The target is bL9, a protein of the large ribosomal subunit, from an Actinomycetes bacterium. Its sequence is: MPDAVLLQDVAGVGSKGSVVAVSKGYLRNYLVPRKLAQPATKSSLAVAEQAVASQAAAKAQIAVHSAELAELLGNTTLTISRQAGDDGRLFGSVTNADVAEAIKEARGVDLDRRKIKLDEPIKQTGTFMVELELEGGVAATVKTMVVAQ

The site consists of one face of a long helix and a neighbouring loop, where hydrophobic side chains lie among charged ones. The binder is a nanobody, with this starting sequence: QVQLVESGGGSVQAGGSLRLSCAASGSLSETSQLGWFRQAPGKEREGVAALVRLFGRAYYANSVKGRFTVSLDNAKNTVYLQMNSLKPEDTALYYCAASTLITYNIYGENYYRYWGQGTQVTVSA

Modelled complex:
């Protein structure tokens, strides 16, 4: 079975840039015509190795950037004001979108609200340690104070 | 509003150096994220270097690390890309880009709201 370098992710075969062993017919008649793979040669393997190294280096730098963000957020206290009853229950709630907007306003950081791990909206006043999952697998927390108006 | 104008492109032989400048008009702040991107003919635009002002940290694509340096002159509101040891594969249209916010992905072009027109860099063998 000849080796091939994948040009795209191929389900059940491998990820982009990986070297896989495939049947000669599968490579020639399916993968190559669809630009999903190319035969492994000394040249194509060298290119694939450089691509993997470049992806790993980019991933490492994104993780460094995420660590800076995590440190910034870890030193941040958000204050979110909402209407609440005398018992501290909010008339509404605080969602991950509200936390994302508070972060943007407090620190000028634009985060996708889906990165904010809030299992349920916050429905009472109090102090909450809100968790985030940043790019590169880096976890962060931000102290969030929900106060009555 | 931020407007960006690149300059300093040109032709150079392999091994040579060029310095690109990106003059910014409008307000940049400590939360500004500044990037250089390039697009070679027939290829997707790719991030080359970025600077996050608040962190004081520069980031580089692996293909240019050690050869390129990004810097900011706050007094002139100008971002520079010093390109040393240039190779023919560095031939591309180079863009300066900015975001007024720090984003979680410094390489994603969609996170940069402001773009220059581009300046051509050609490196002959």

Residues are numbered sequentially along each chain, not by an antibody convention. All structures and changes in binding described here are predicted, not measured.

At the start, the binder's CDR2 lies along the target's helix from Gln61 to Leu72. Its CDR3 reaches from that helix to the target's loop at Gly108 to Asp110. Each variant is made from the best design so far and compared with it.

The predicted grip of the Tyr59Phe variant on the target neither tightens nor loosens. In CDR2, Tyr59 rests against the target's Gln61 and His65 and forms a hydrogen bond with the histidine. Phenylalanine loses that bond but keeps the packing and also touches the target's Val64, which suggests that the ring matters more than its hydroxyl. Tyrosine stays.

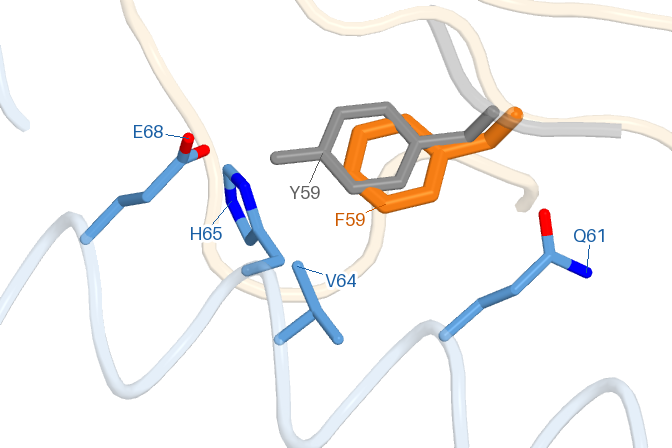
Tyr59Phe, with the old side chain in gray, the new one in orange, and the target's Gln61, Val64, His65 and Glu68 in blue. Dashes in these pictures mark polar contacts in a single prediction; the discussion ignores those that don't recur across predictions.

If Leu101Tyr is made, the binder is expected to bind the target better. At this CDR3 position, both side chains lie against the target's Lys104, Gly108 and Asp110. The partners are unchanged, so the gain may come from a broad, flat ring covering them more fully. The edit is carried forward.

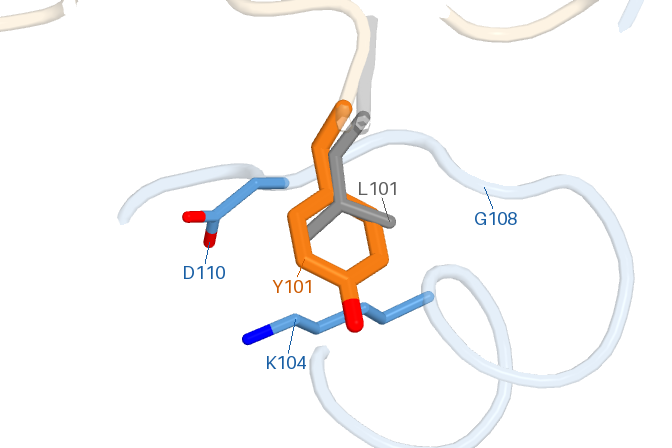
Leu101Tyr beside the target's Lys104, Gly108 and Asp110.

The thing to know about Arg57Pro + Tyr59Asp is that it greatly weakens the predicted interaction. In CDR2, Arg57 normally leans on the target's Val64 and forms a salt bridge with Glu68, while Tyr59 covers the adjoining part of the helix. The variant cannot be placed reliably on the target. Loss of the bridge, loss of the ring or proline's backbone constraint could each contribute, and neither edit is kept.

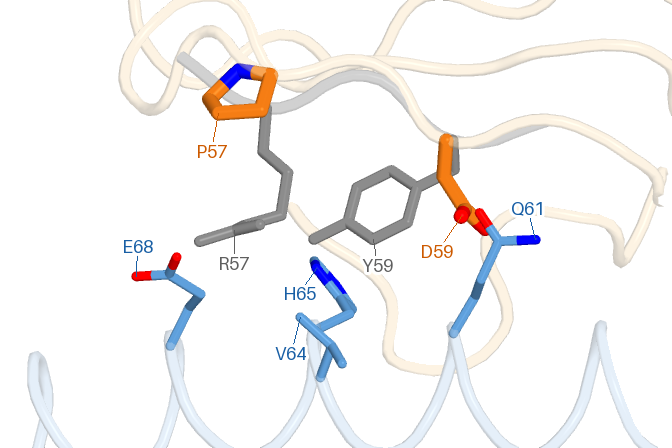
Arg57Pro + Tyr59Asp laid onto the earlier design's pose, with the target's Gln61, Val64, His65 and Glu68.

The binder is changed by Ile106Tyr, and what follows for predicted binding is severe impairment. Ile106 in CDR3 sits against the target's His65, but with tyrosine there the model finds no dependable arrangement of the complex. The larger ring may be hard to accommodate among its present neighbours. The variant is set aside.

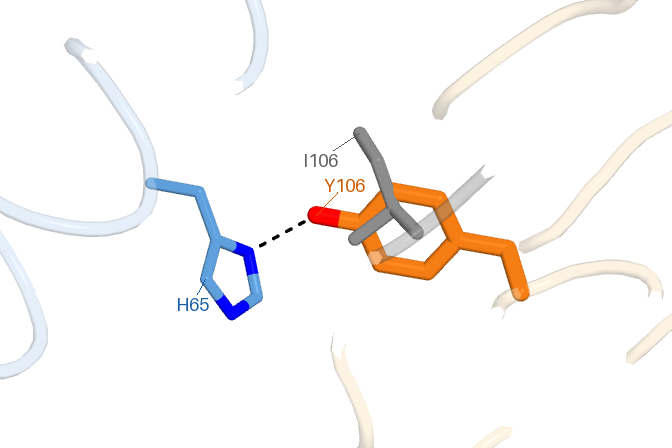
Ile106Tyr beside the target's His65.

The modelled grip of the Arg57Trp + Tyr101Met variant loosens sharply. The edits remove both the charge that pairs with the target's Glu68 and the ring that covers its Lys104, Gly108 and Asp110. No convincing binding geometry emerges, and the damage cannot be assigned to either edit alone. Both are dropped.

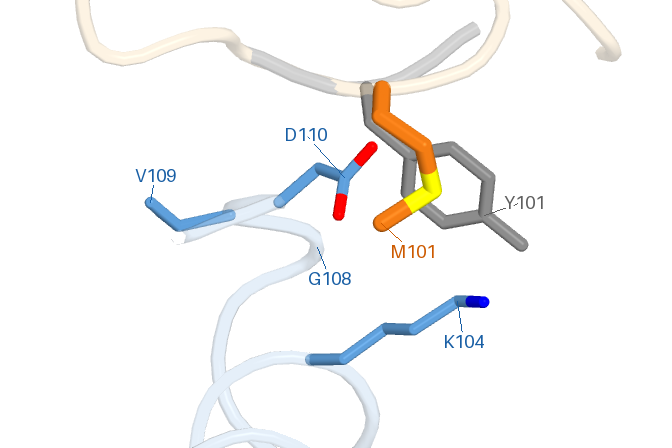
The Tyr101Met edit with the target's Lys104, Gly108, Val109 and Asp110.

If Tyr104Glu + Ile106Tyr is made, the binder is predicted to bind better. In CDR3, Tyr104 lies against the target's Leu111, Lys115 and Glu135. Glutamate forms a salt bridge with that lysine and a hydrogen bond to the backbone of the target's Asp112, although it comes close to the like charge of Glu135. The binder's Tyr106 now reaches beyond His65 to the target's Gln61 and Ile62.

Since Ile106Tyr fares so poorly alone, its effect evidently depends on position 104, perhaps because two nearby tyrosines crowd CDR3. Both edits enter the best design so far.

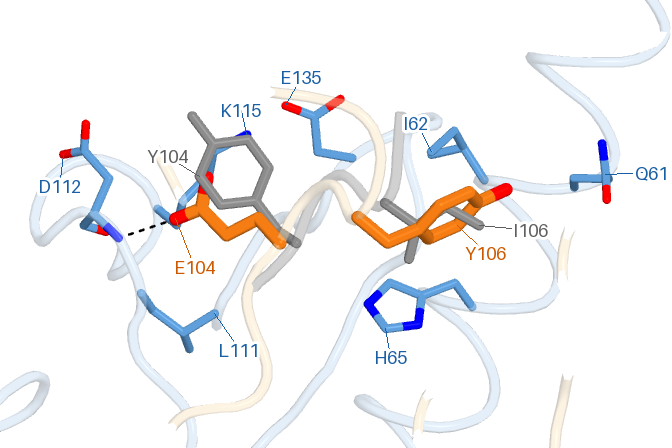
Tyr104Glu + Ile106Tyr among the target's Gln61, Ile62, His65, Leu111, Asp112, Lys115 and Glu135.

Ile102Tyr + Thr103Val greatly weakens the computed interaction. In CDR3, Ile102 pairs its backbone with that of the target's Gly108 and Asp110 and rests on Val109, while Thr103 makes a backbone hydrogen bond to the target's His65. The variant's position on the target is uncertain. A bulky ring may disturb the close backbone pairing, though valine could share the blame. Neither edit is kept.

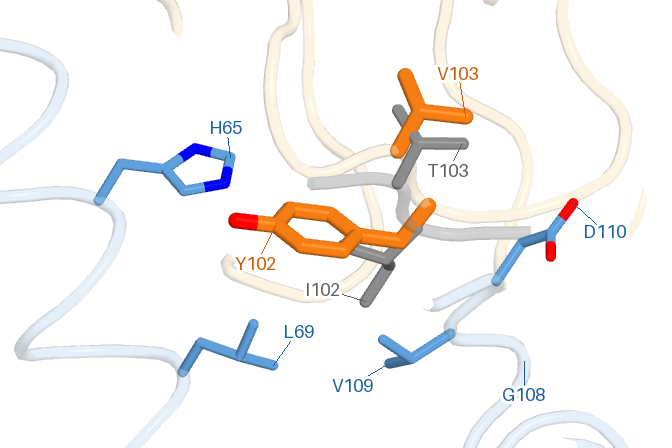
Ile102Tyr + Thr103Val with the target's His65, Leu69, Gly108, Val109 and Asp110.

The binder is changed by Leu54Arg, and the predicted result is enhanced binding. This CDR2 residue gives up its contact with the target's Leu72 and approaches the like charge of Arg107, so its own contacts do not explain the gain. Elsewhere, the binder's Phe55, Arg57 and Tyr59 gain packing against the target's Leu72, Glu68 and Val64, respectively, suggesting that CDR2 settles more closely on the helix. Arg54 is carried forward.

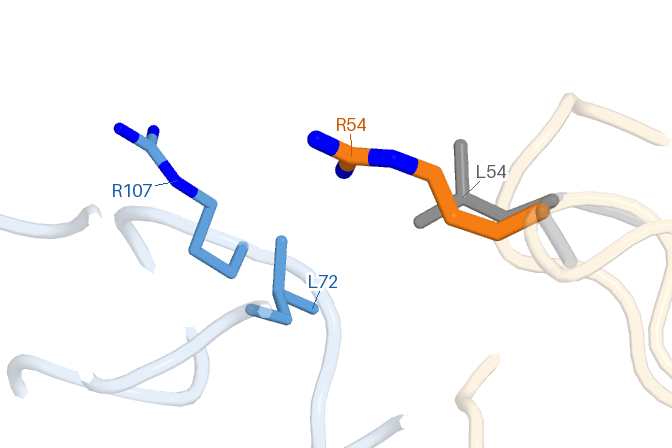
Leu54Arg with the target's Leu72 and Arg107.

The predicted grip of the Tyr101Gln variant loosens. Glutamine touches the same target residues as tyrosine, namely Lys104, Gly108 and Asp110. A narrow, flexible, polar side chain probably covers them less effectively than an aromatic ring. Tyrosine stays.

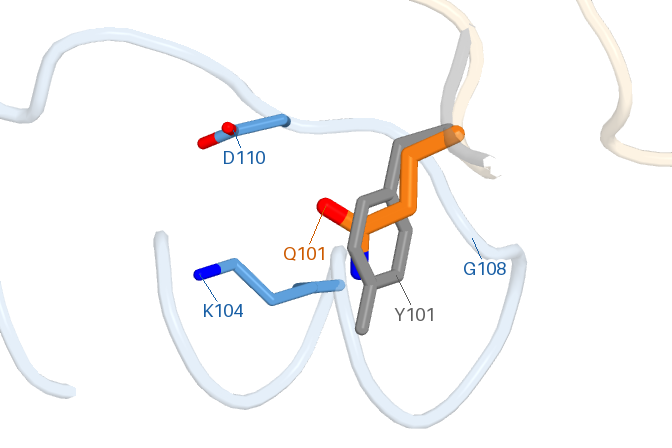
Tyr101Gln beside the target's Lys104, Gly108 and Asp110.

If Val52Ile is made, the binder is expected to bind about equally well. Either side chain at this CDR2 position rests on the target's His65. The binder's Tyr59 gains a hydrogen bond to that histidine's backbone, while Arg57 loses packing against the target's Glu68, and these changes may offset each other. The best design so far is unchanged.

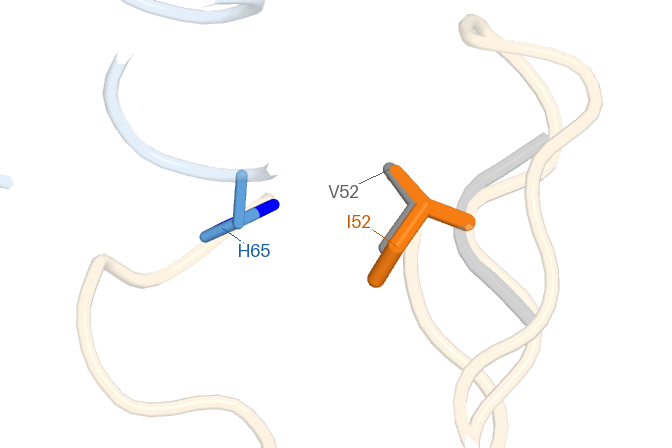
Val52Ile beside the target's His65.

The thing to know about Val52Ile + Tyr111Lys is that it strengthens the predicted interaction. Ile52 again meets the target's His65. In CDR3, Tyr111 has no consistent partner, whereas lysine forms a salt bridge with the target's Asp110. Because Val52Ile alone makes little difference, that bridge is the likely source of the gain.

Elsewhere in the binder, Arg54 reaches the target's Leu72 and Tyr59 bonds to the His65 backbone, while Thr31 and Tyr106 lose touch with the target's Gly108 and Gln61, respectively. Both edits are carried forward.

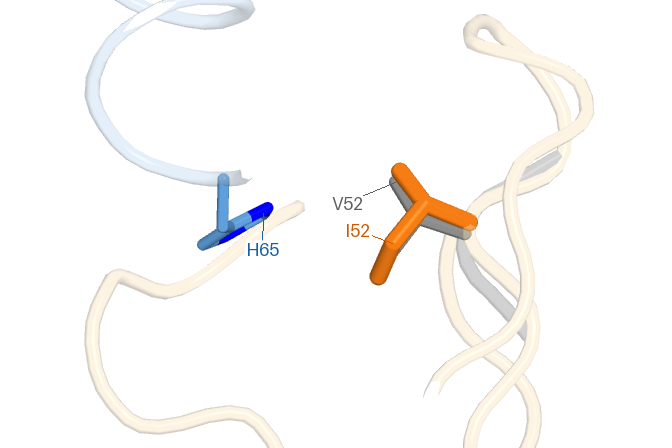
The Val52Ile edit of this pair, with the target's His65.

The binder is changed by Tyr59Arg, and what follows for modelled binding is impairment. Arginine forms a salt bridge with the target's Glu68 but gives up tyrosine's packing and hydrogen bonds along the helix. The binder's Ile52 and Arg57 also lose contact with the target's His65 and Val64, respectively. The new charge pair apparently cannot replace a well-seated ring, and the edit is dropped.

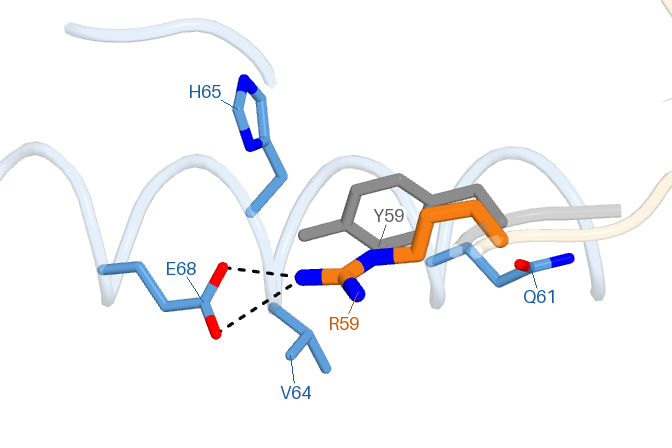
Tyr59Arg with the target's Gln61, Val64, His65 and Glu68.

The computed grip of the Ile102Arg variant loosens drastically. Isoleucine sits on the target's Val109, between backbone bonds to Gly108 and Asp110, but arginine yields no trustworthy model of the complex. This single edit suggests that the spot is poorly suited to a long, charged side chain. Isoleucine stays.

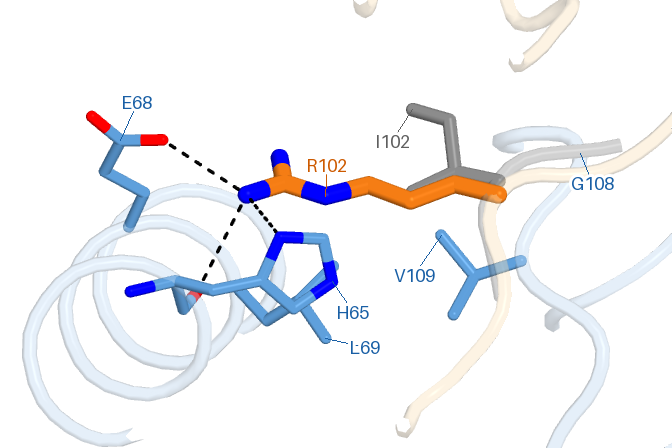
Ile102Arg among the target's His65, Glu68, Leu69, Gly108 and Val109.

If Arg57His + Tyr101Gly is made, the binder is predicted to bind far worse. Histidine still touches the target's Glu68 but loses the salt bridge and the contact with Val64. Glycine only grazes the target's Gly108, uncovering Lys104 and Asp110. The binder's Tyr59 and Tyr106 also lose some contact with the helix. Both edits plausibly contribute, and neither is kept.

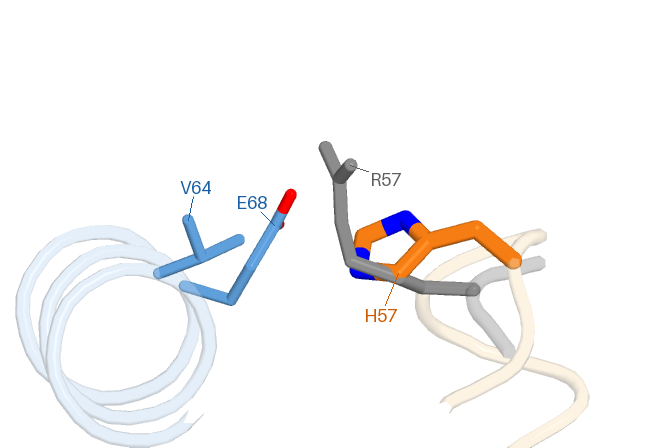
The Arg57His edit with the target's Val64 and Glu68.

Ile102Leu + Glu104Gln weakens the modelled interaction. Leucine preserves the backbone pairing and the contact with the target's Val109, and also reaches Leu69. Glutamine gains a hydrogen bond to the target's Ser66 and avoids repulsion from Glu135, but loses the Lys115 salt bridge and the packing against Leu111 and Leu134. The binder's Tyr106 also leaves the target's Ile62. The losses at position 104 offer the readier explanation, though neither edit is tested alone. Both are dropped.

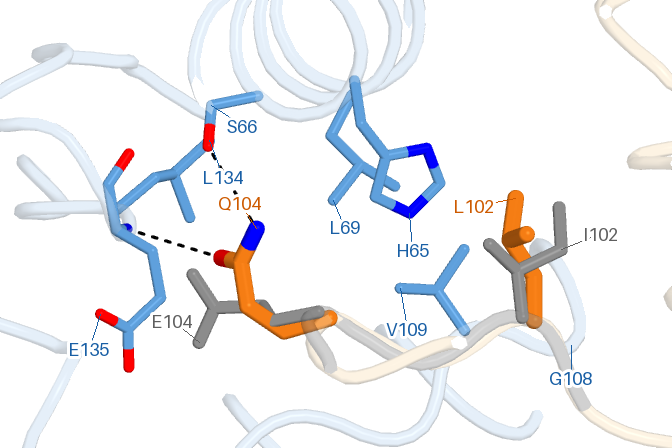
Ile102Leu + Glu104Gln with the target's His65, Ser66, Leu69, Gly108, Val109, Leu134 and Glu135.

The binder is changed by Ala58Thr, with no net effect on predicted binding. Either residue at this CDR2 position merely brushes the target's Gln61. The binder's Tyr59 loses its contact with the target's Val64 and its bond to the His65 backbone, apparently at little cost. Alanine stays.

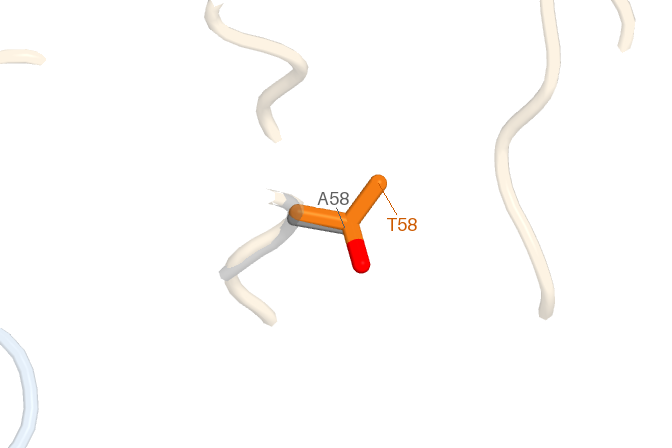
Ala58Thr, with no target residue close enough to be drawn.

The predicted grip of the Glu104Asn + Tyr106Thr variant loosens greatly. Asparagine, shorter and neutral, only skims the target and forms no salt bridge with its Lys115. Threonine keeps contact with the target's His65 but misses Ile62, and the binder's Tyr59 loses some of its hold on the helix. Shortening both side chains probably leaves CDR3 poorly supported. The variant is set aside.

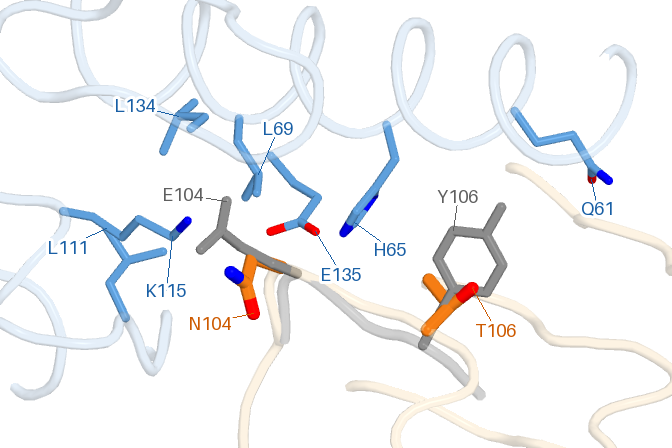
Glu104Asn + Tyr106Thr among the target's Gln61, His65, Leu69, Leu111, Lys115, Leu134 and Glu135.

If Phe55Lys + Tyr106Asn is made, the binder is expected to bind far worse. Phe55 in CDR2 spans the target's His65, Glu68, Leu69 and Leu72, while Tyr106 covers the target's Ile62 and His65. With both rings replaced by polar side chains, the binder has no clear placement. Lost hydrophobic packing is a likely cause, though the two effects cannot be separated. Neither edit is kept.

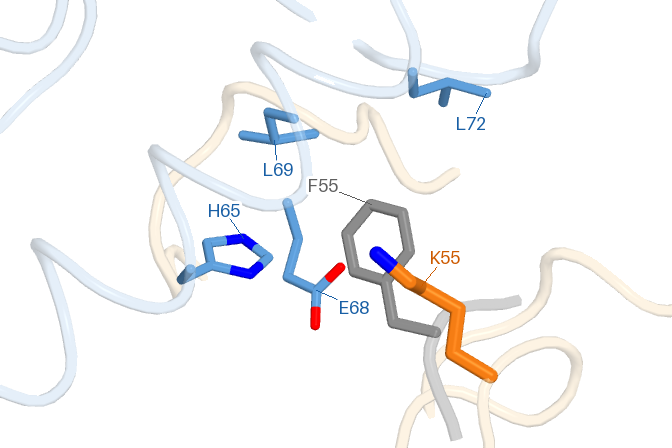
The Phe55Lys edit laid onto the earlier design's pose, with the target's His65, Glu68, Leu69 and Leu72.

The best design overall carries Val52Ile + Leu54Arg + Leu101Tyr + Tyr104Glu + Ile106Tyr + Tyr111Lys. It is predicted to bind far better than the starting design, and its interface is modelled with confidence. Its sequence is: QVQLVESGGGSVQAGGSLRLSCAASGSLSETSQLGWFRQAPGKEREGVAALIRRFGRAYYANSVKGRFTVSLDNAKNTVYLQMNSLKPEDTALYYCAASTYITENYYGENKYRYWGQGTQVTVSA

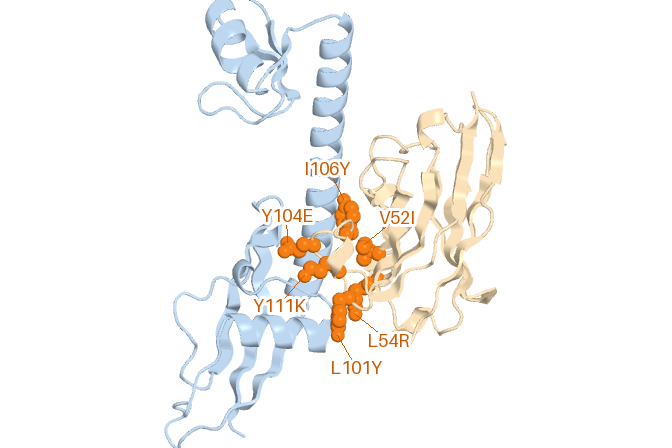
The final complex, with the target in pale blue, the binder in pale orange and the side chains that differ from the start as orange spheres.

The predictions favor a binder that covers the target's helix with aromatic rings. The binder's Phe55, Tyr59 and Tyr106 gather around the target's His65, supported by Ile52. Position 59 accepts tyrosine or phenylalanine, whereas tyrosine at 106 is favored only in company with Glu104. Against the target's loop, the preference is for tyrosine at binder position 101 and an aliphatic residue, isoleucine in the best design, at 102, where the backbones pair.

Around this core, the favored design matches charges, pairing the binder's Arg57, Glu104 and Lys111 with the target's Glu68, Lys115 and Asp110, respectively. Arginine is also preferred to leucine at binder position 54, perhaps indirectly. The predictions discourage trading the ring at 59 for a salt bridge, placing a long charged residue at 102, and replacing the rings or paired charges with small or neutral polar side chains.